The target, an ABM domain-containing protein from Alphaproteobacteria: MYARIAEFQSTSKVNCDMIIAFFQNVMIPRNIKNGQLSCEVYRVSETTGFVISSFKNKADATKVMKIMADELNEVKGNTKIKLIEGERIFRIDQ

The starting nanobody: QVQLVESGGGLVQAGGSLRLSCTASGRTDGLLLTAWFRQAPGKERDRVSAIDVGGDATWYHDSVKGRFTISRDNAKNTVYLQMNSLKPEDTAVYYCAALVKDEKRHPRLRFYWGQGTQVTVSS

Computed backbone of the complex, before any changes:
Amino acid sequence: MYARIAEFQSTSKVNCDMIIAFFQNVMIPRNIKNGQLSCEVYRVSETTGFVISSFKNKADATKVMKIMADELNEVKGNTKIKLIEGERIFRIDQ
Amino acid sequence: QVQLVESGGGLVQAGGSLRLSCTASGRTDGLLLTAWFRQAPGKERDRVSAIDVGGDATWYHDSVKGRFTISRDNAKNTVYLQMNSLKPEDTAVYYCAALVKDEKRHPRLRFYWGQGTQVTVSS
């Protein structure tokens, strides 16, 4: 199991809403069809949030990144994005 | 490059229904999604619902889930918002917005707005 966290910060509430709409309706549905296992979007403030994406392995995460790379670069025009990713080393459920 | 025209707003009693329409024209070949926003007096615009160009991915704000339905008619280049069980707190100007990929501009992702349509829900 492999995860990617994308932190995002937009310049305004409206731009943040637009970027979240793009994630929810365009990027995430396509990424799920191309091997992403799950995705969760979290709102932190009117202009900030983060996305947690999970994959079976790093290779699938890399494939999905290649698919969305150009779009992600265009989003950076009005939204700061910081990415971190890694292997799952522990899980516990209730 | 893209023009959006909303229609279907008006005055309705609480519990009533309205259907908003958003028709896109101009250079729509790069259209990726259409969204409805609303702005109540003294508030910022809030996203209400969204639909992708394929019609497969929809999203609703929790405050309208189960009451509002977004859909599209690709033959008419039109997106609809069916608003049922309307409440006074739904009173707002409703804006149609479209996200378009324009290869000739930077950033290539552009958001276009309609002029808005007033929805007023009375008690």

The site is largely helical. The target offers a hydrophobic patch around Met18, Ala21 and Phe22, polar Gln24 and Asn25 beside it, and charges at Lys13, Asp17 and Glu74. The nanobody meets these with its CDR loops and framework. Every structure and outcome here is computed, and none is measured.

Numbering is sequential along each chain. Edited residues belong to the binder, and their contact partners to the target. Each variant is compared with the template, the best design so far.

We begin with p.Leu33Asp, in CDR1, where leucine rests against Ala21, Phe22 and Val26. The variant is a far poorer predicted binder, with no reliable placement on the target. Burying a carboxylate among these nonpolar side chains is probably costly.

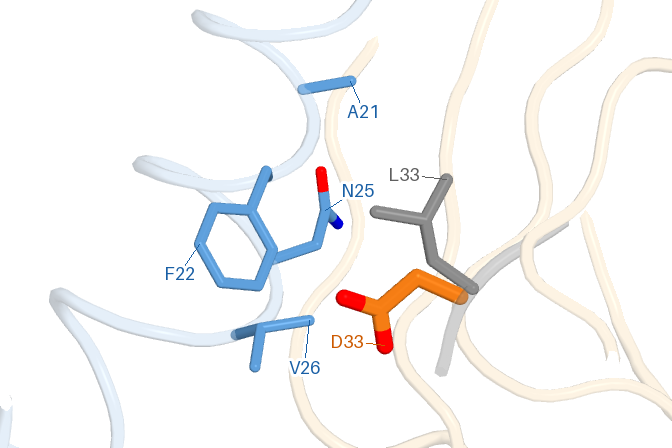
p.Leu33Asp laid onto the template's pose near target Ala21, Phe22 and Val26, with the old side chain gray, the new orange and target residues blue. The close-ups each come from a single predicted structure, whose polar contacts are dashed; the discussion ignores those that don't recur across predictions.

In CDR3, p.Phe111Leu replaces a ring that lies against Met18. By the score, this is far inferior. The binding mode becomes uncertain, perhaps because leucine covers the methionine less well.

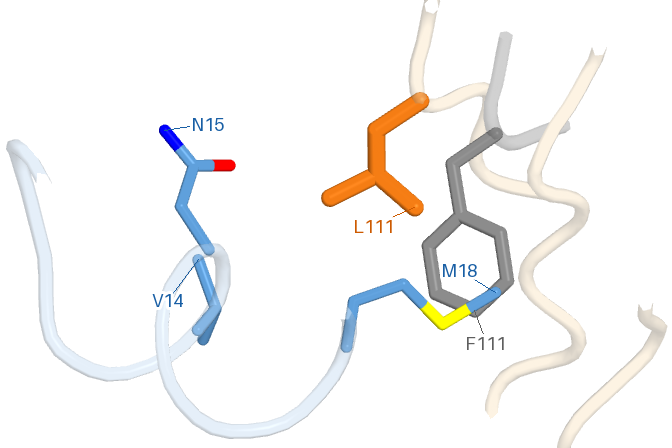
p.Phe111Leu with target Val14, Asn15 and Met18.

Now consider p.Ala50Gly + p.Ala57Ser + p.Thr58Ser + p.Arg108Asn. In CDR2, Ala50 and Thr58 graze Asn25, while Ala57 hydrogen-bonds to it through the backbone and contacts Pro29. In CDR3, Arg108 forms a salt bridge with Glu74. The result is a poorer predicted binder, without a dependable pose. Losing that charge pair may matter, but the edits cannot be separated.

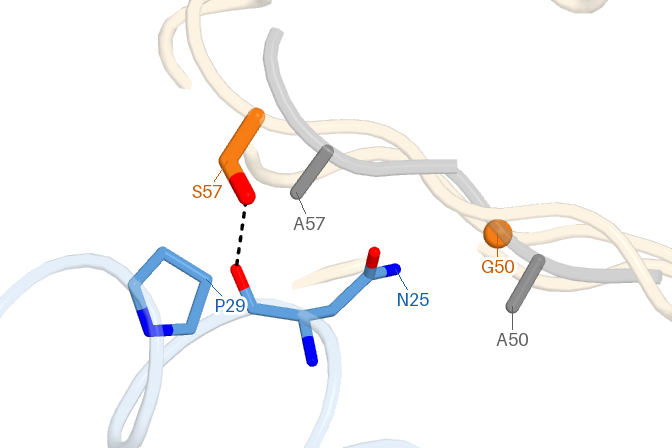
p.Ala57Ser and p.Ala50Gly with target Asn25 and Pro29.

The edit p.Leu99Ala shortens a CDR3 side chain that presses on Phe22. This variant is far superior by the score and becomes the template. Alanine only brushes Met18 and Phe22, but the binder's Arg45 gains Val14, its Pro107 gains Gly77, and its Leu33 trades Val26 for Asn25. Leucine's particular shape may have kept the surrounding surfaces from settling together.

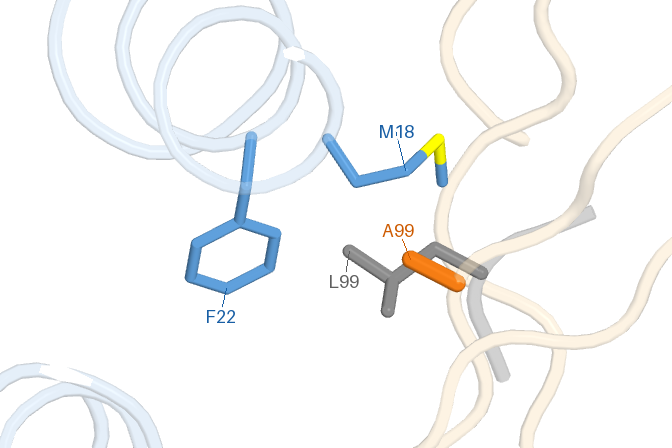
p.Leu99Ala with target Met18 and Phe22.

With p.Asp52Met, we change a CDR2 residue now at the very edge of Asn25 and Val26. We get a far poorer predicted binder. Methionine does lie against both, yet the binder loses its Asp46 salt bridge to Lys13, its Leu33 contact with Phe22 and its Ala57 packing against Asn25. The longer side chain seems to shift the whole interface.

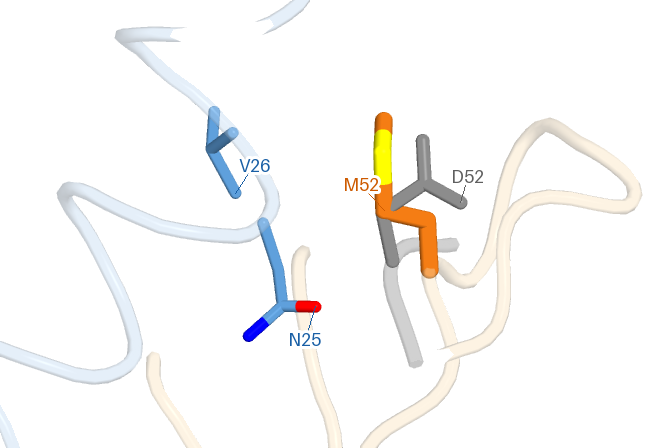
p.Asp52Met with target Asn25 and Val26.

The edit p.Leu33Trp takes us back to the leucine, which now contacts Ala21, Phe22 and Asn25. The score rates this variant far inferior, and no trustworthy pose emerges. Tryptophan keeps the position hydrophobic but is probably too bulky.

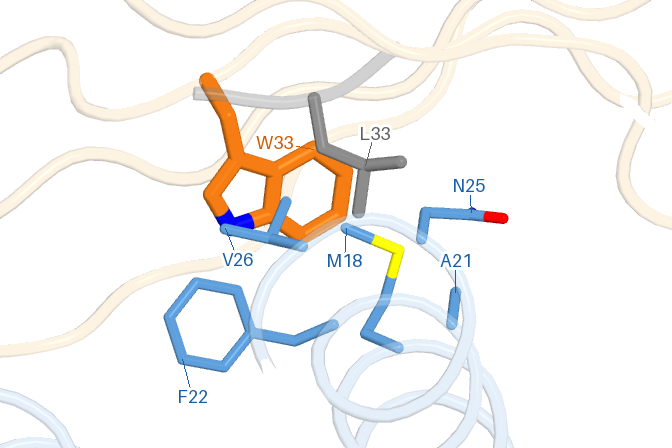
p.Leu33Trp with target Ala21, Phe22, Asn25 and Val26.

Next comes p.Leu109Lys. This CDR3 leucine nestles against Phe22, Glu74 and Val75, and its backbone hydrogen-bonds to Asn78. The variant is a far poorer predicted binder and cannot be placed with confidence. Although Glu74 is close, the spot probably needs nonpolar packing more than a complementary charge.

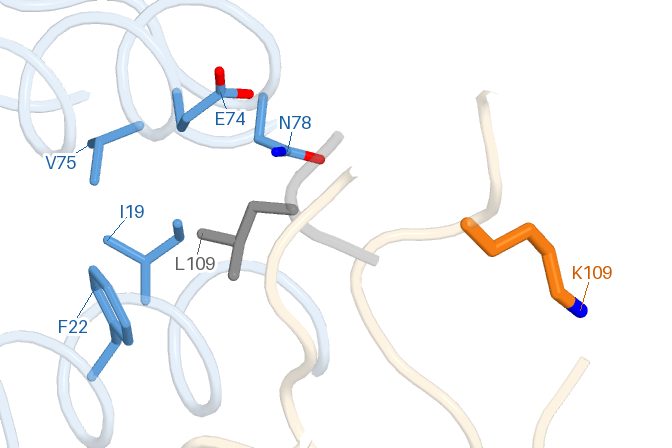
p.Leu109Lys laid onto the template's pose near target Phe22, Glu74, Val75 and Asn78.

The combination p.Ile51Asn + p.Asp52Asn + p.Trp59Leu + p.Ala98Ser mostly concerns CDR2. Ile51 and Asp52 skim Asn25, Trp59 leans on Gln24, and CDR3's Ala98 skims Met18. Together, the edits are inferior by the score. Asn51 and Ser98 remain marginal, Asn52 hydrogen-bonds to the backbone of Asn25, and Leu59 contacts Gln24 and Asn25. The binder's Asp56 also pairs with the target's Lys33. These gains leave the decline unexplained.

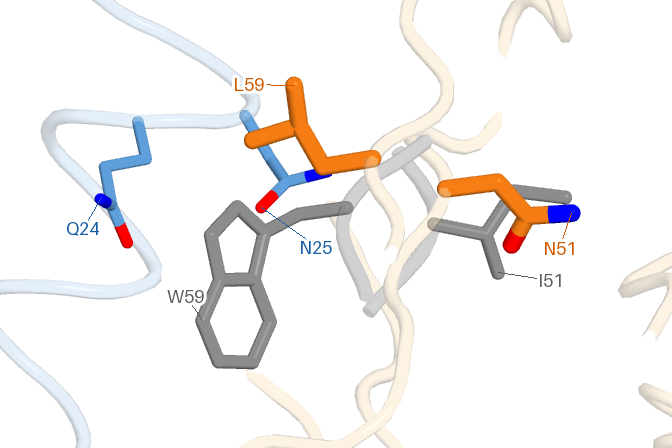
p.Trp59Leu and p.Ile51Asn with target Gln24 and Asn25.

All three loops change in p.Leu32Ile + p.Trp59Arg + p.Pro107Asp + p.Leu109Asp. Leu32 contacts Phe22, Trp59 contacts Gln24, Pro107 lies on Gly77 and Asn78, and Leu109 sits among Phe22, Glu74 and Val75. A far poorer predicted binder results, with its position unresolved. Placing acids near Glu74 and a charge against Phe22 could explain this, though no single edit can be blamed.

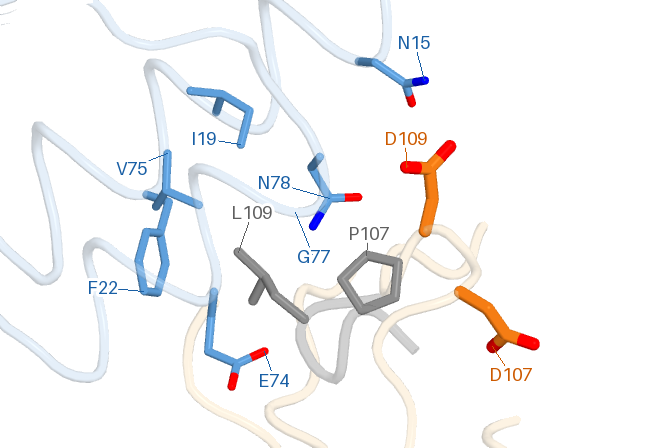
p.Leu109Asp and p.Pro107Asp laid onto the template's pose near target Phe22, Glu74, Gly77 and Asn78.

On its own, p.Leu32Phe puts a ring where CDR1's leucine meets Phe22. It proves far inferior by the score, with no convincing docking. The ring may bring a wholly nonpolar edge too close to the charged Glu74.

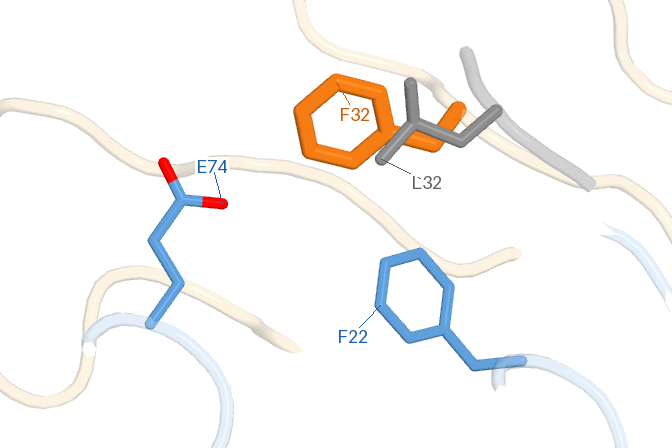
p.Leu32Phe with target Phe22 and Glu74.

The edit p.Leu32Tyr replaces that same leucine beside Phe22. This is a better predicted binder, and we carry it forward. Tyrosine lies against Phe22 and Val26 and hydrogen-bonds to Glu74. The binder's Leu33 moves from Asn25 back to Val26, and its Trp113 loses Met18. Since phenylalanine lacks only the hydroxyl, that group's bond to Glu74 probably makes the difference.

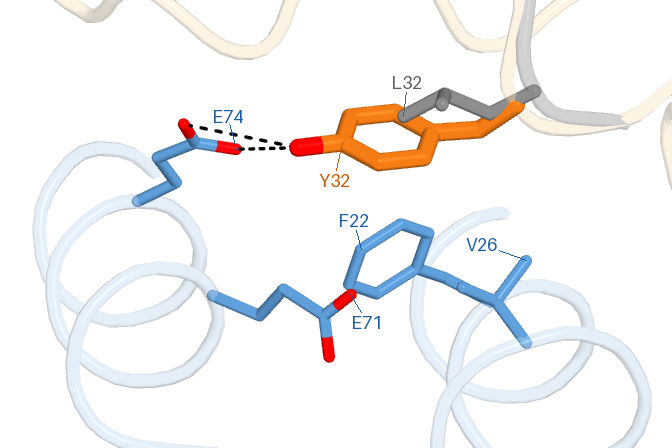
p.Leu32Tyr with target Phe22, Val26 and Glu74.

We revisit p.Phe111Leu on this template, where the ring spans Asn15, Met18 and Ile19. Again the variant is far inferior by the score. Leucine keeps Asn15 and Met18 but misses Ile19, and the binder's Leu33 slips from Phe22 to Asn25. Leucine appears to fit this surface less well.

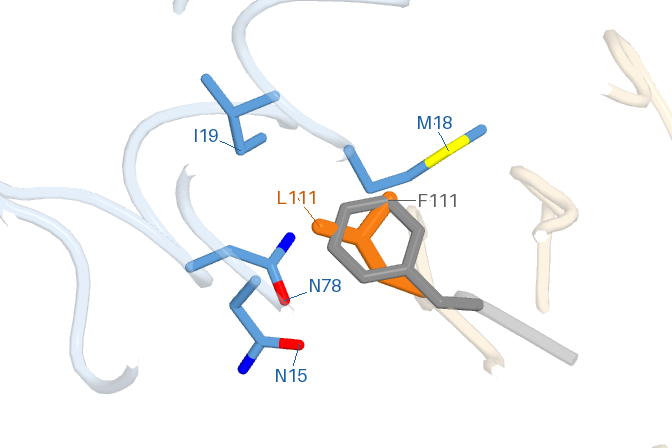
p.Phe111Leu with target Asn15, Met18 and Ile19.

In p.Ile51Val + p.Ala57Ser + p.Phe111Ile, that ring changes along with Ile51, which grazes Asn25, and Ala57, which contacts Asn25 and Pro29. The combination is a better predicted binder and takes over as template. Val51 has no stable contact, Ile111 touches only Met18, and Ser57 hydrogen-bonds to Asn25, including its backbone. The binder's Arg108 gains Gly77, its Leu109 swaps packing on Glu74 for a backbone hydrogen bond, and its Asp52 loses Asn25. Serine's polar fit may contribute, though it also appeared in an inferior combination. Evidently position 111 can do without a ring in this setting.

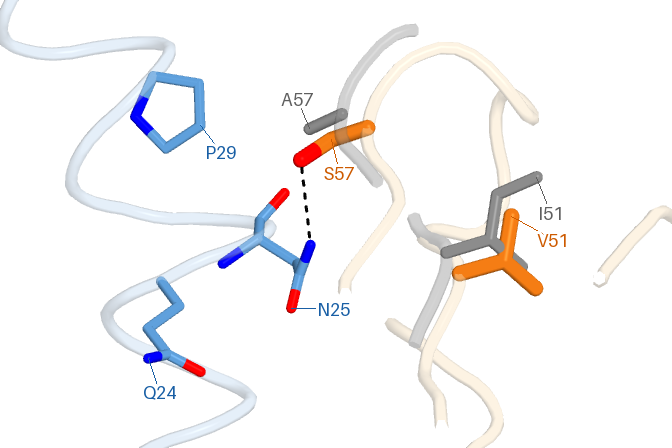
p.Ala57Ser and p.Ile51Val with target Gln24, Asn25 and Pro29.

CDR3 alone changes in p.Ala99Ile + p.Lys101Arg + p.Pro107Lys + p.Ile111Phe. Ala99 brushes Met18, Lys101 rests on Glu74, Pro107 skims Asn73, Glu74 and Gly77, and Ile111 contacts Met18. The score finds this variant superior, so it becomes the template. Ile99 reaches Met18 and Phe22, Arg101 forms a salt bridge with Glu74, and Phe111 again covers Asn15, Met18 and Ile19. Lys107 stays peripheral. The binder's His106 gains a hydrogen bond to Asp70, its Arg45 loses Val14, and its Leu109 returns to packing on Glu74. Fuller packing and charge pairing plausibly share the credit. Position 99 can therefore hold a larger residue, perhaps because isoleucine branches differently from leucine.

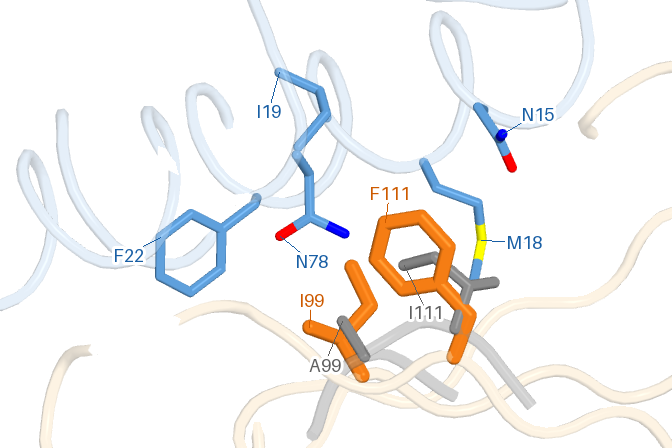
p.Ile111Phe and p.Ala99Ile with target Asn15, Met18, Ile19 and Phe22.

Take p.Leu33Phe + p.Ser57His + p.Trp59His. Leu33 lies against Ala21, Asn25 and Val26, Ser57 hydrogen-bonds to Asn25, and Trp59 rests on Gln24. This yields a far poorer predicted binder. Phe33 contacts Ala21, Phe22 and Val26, but His57 touches only Pro29, and His59 merely grazes Asn25. The binder also loses the His106 bond to Asp70 and the Arg108 contact with Gly77. A loosened hold on Gln24 and Asn25 is one likely cause, and crowding at position 33 another.

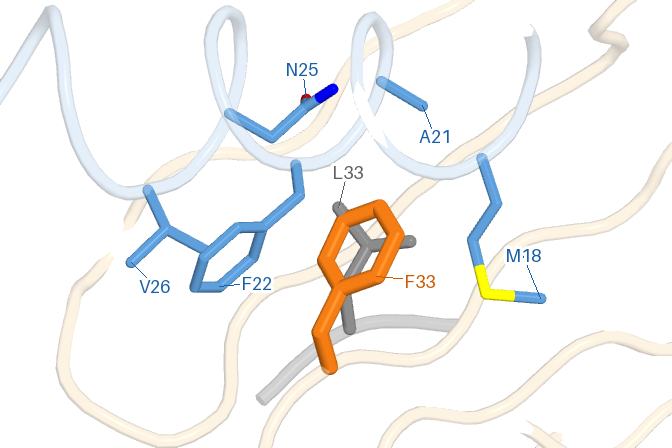
p.Leu33Phe with target Ala21, Phe22, Asn25 and Val26.

The edit p.His106Arg replaces a CDR3 histidine that hydrogen-bonds to Asp70 and Glu74 and, through its backbone, to Asn73. The score is essentially unchanged, and the template stays. Arginine forms salt bridges with both acids and keeps the backbone bond, while the binder's Leu33 loses Val26. Exchanging one set of polar contacts for another apparently gains little.

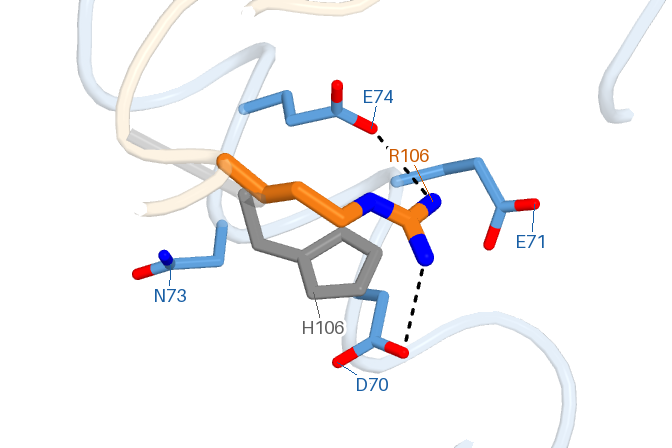
p.His106Arg with target Asp70, Asn73 and Glu74.

The best design overall thus carries p.Leu32Tyr + p.Ile51Val + p.Ala57Ser + p.Ala99Ile + p.Lys101Arg + p.Pro107Lys. It is a far better predicted binder than the start, with a confidently modelled interface.

Its sequence: QVQLVESGGGLVQAGGSLRLSCTASGRTDGLYLTAWFRQAPGKERDRVSAVDVGGDSTWYHDSVKGRFTISRDNAKNTVYLQMNSLKPEDTAVYYCAAIVRDEKRHKRLRFYWGQGTQVTVSS

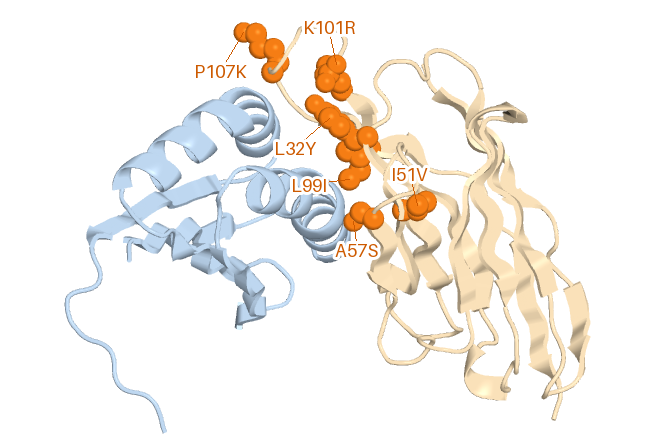
The final complex, with the target pale blue, the binder pale orange and side chains that differ from the start as orange spheres.

What does this target want? The predictions favor well-fitted nonpolar side chains over its Met18, Ala21 and Phe22, supplied by the binder's Leu33, Ile99, Leu109 and Phe111. Shape matters, since alanine and isoleucine at 99, and isoleucine at 111, appear in improved designs, while leucine fares poorly at both.

Around that core, they favor polar partners: the binder's Tyr32 and Arg101 for Glu74, histidine or arginine at 106 for Asp70, and Ser57 for Asn25. The binder's Trp59 and framework Arg47 hold Gln24, and its Arg45 and Asp46 hold Lys13, although none of these four is tested alone.

The predictions disfavor charge at binder positions 33 and 109, large rings at 33, phenylalanine at 32 and methionine at 52. They also disfavor adding a local contact at the expense of the fit elsewhere.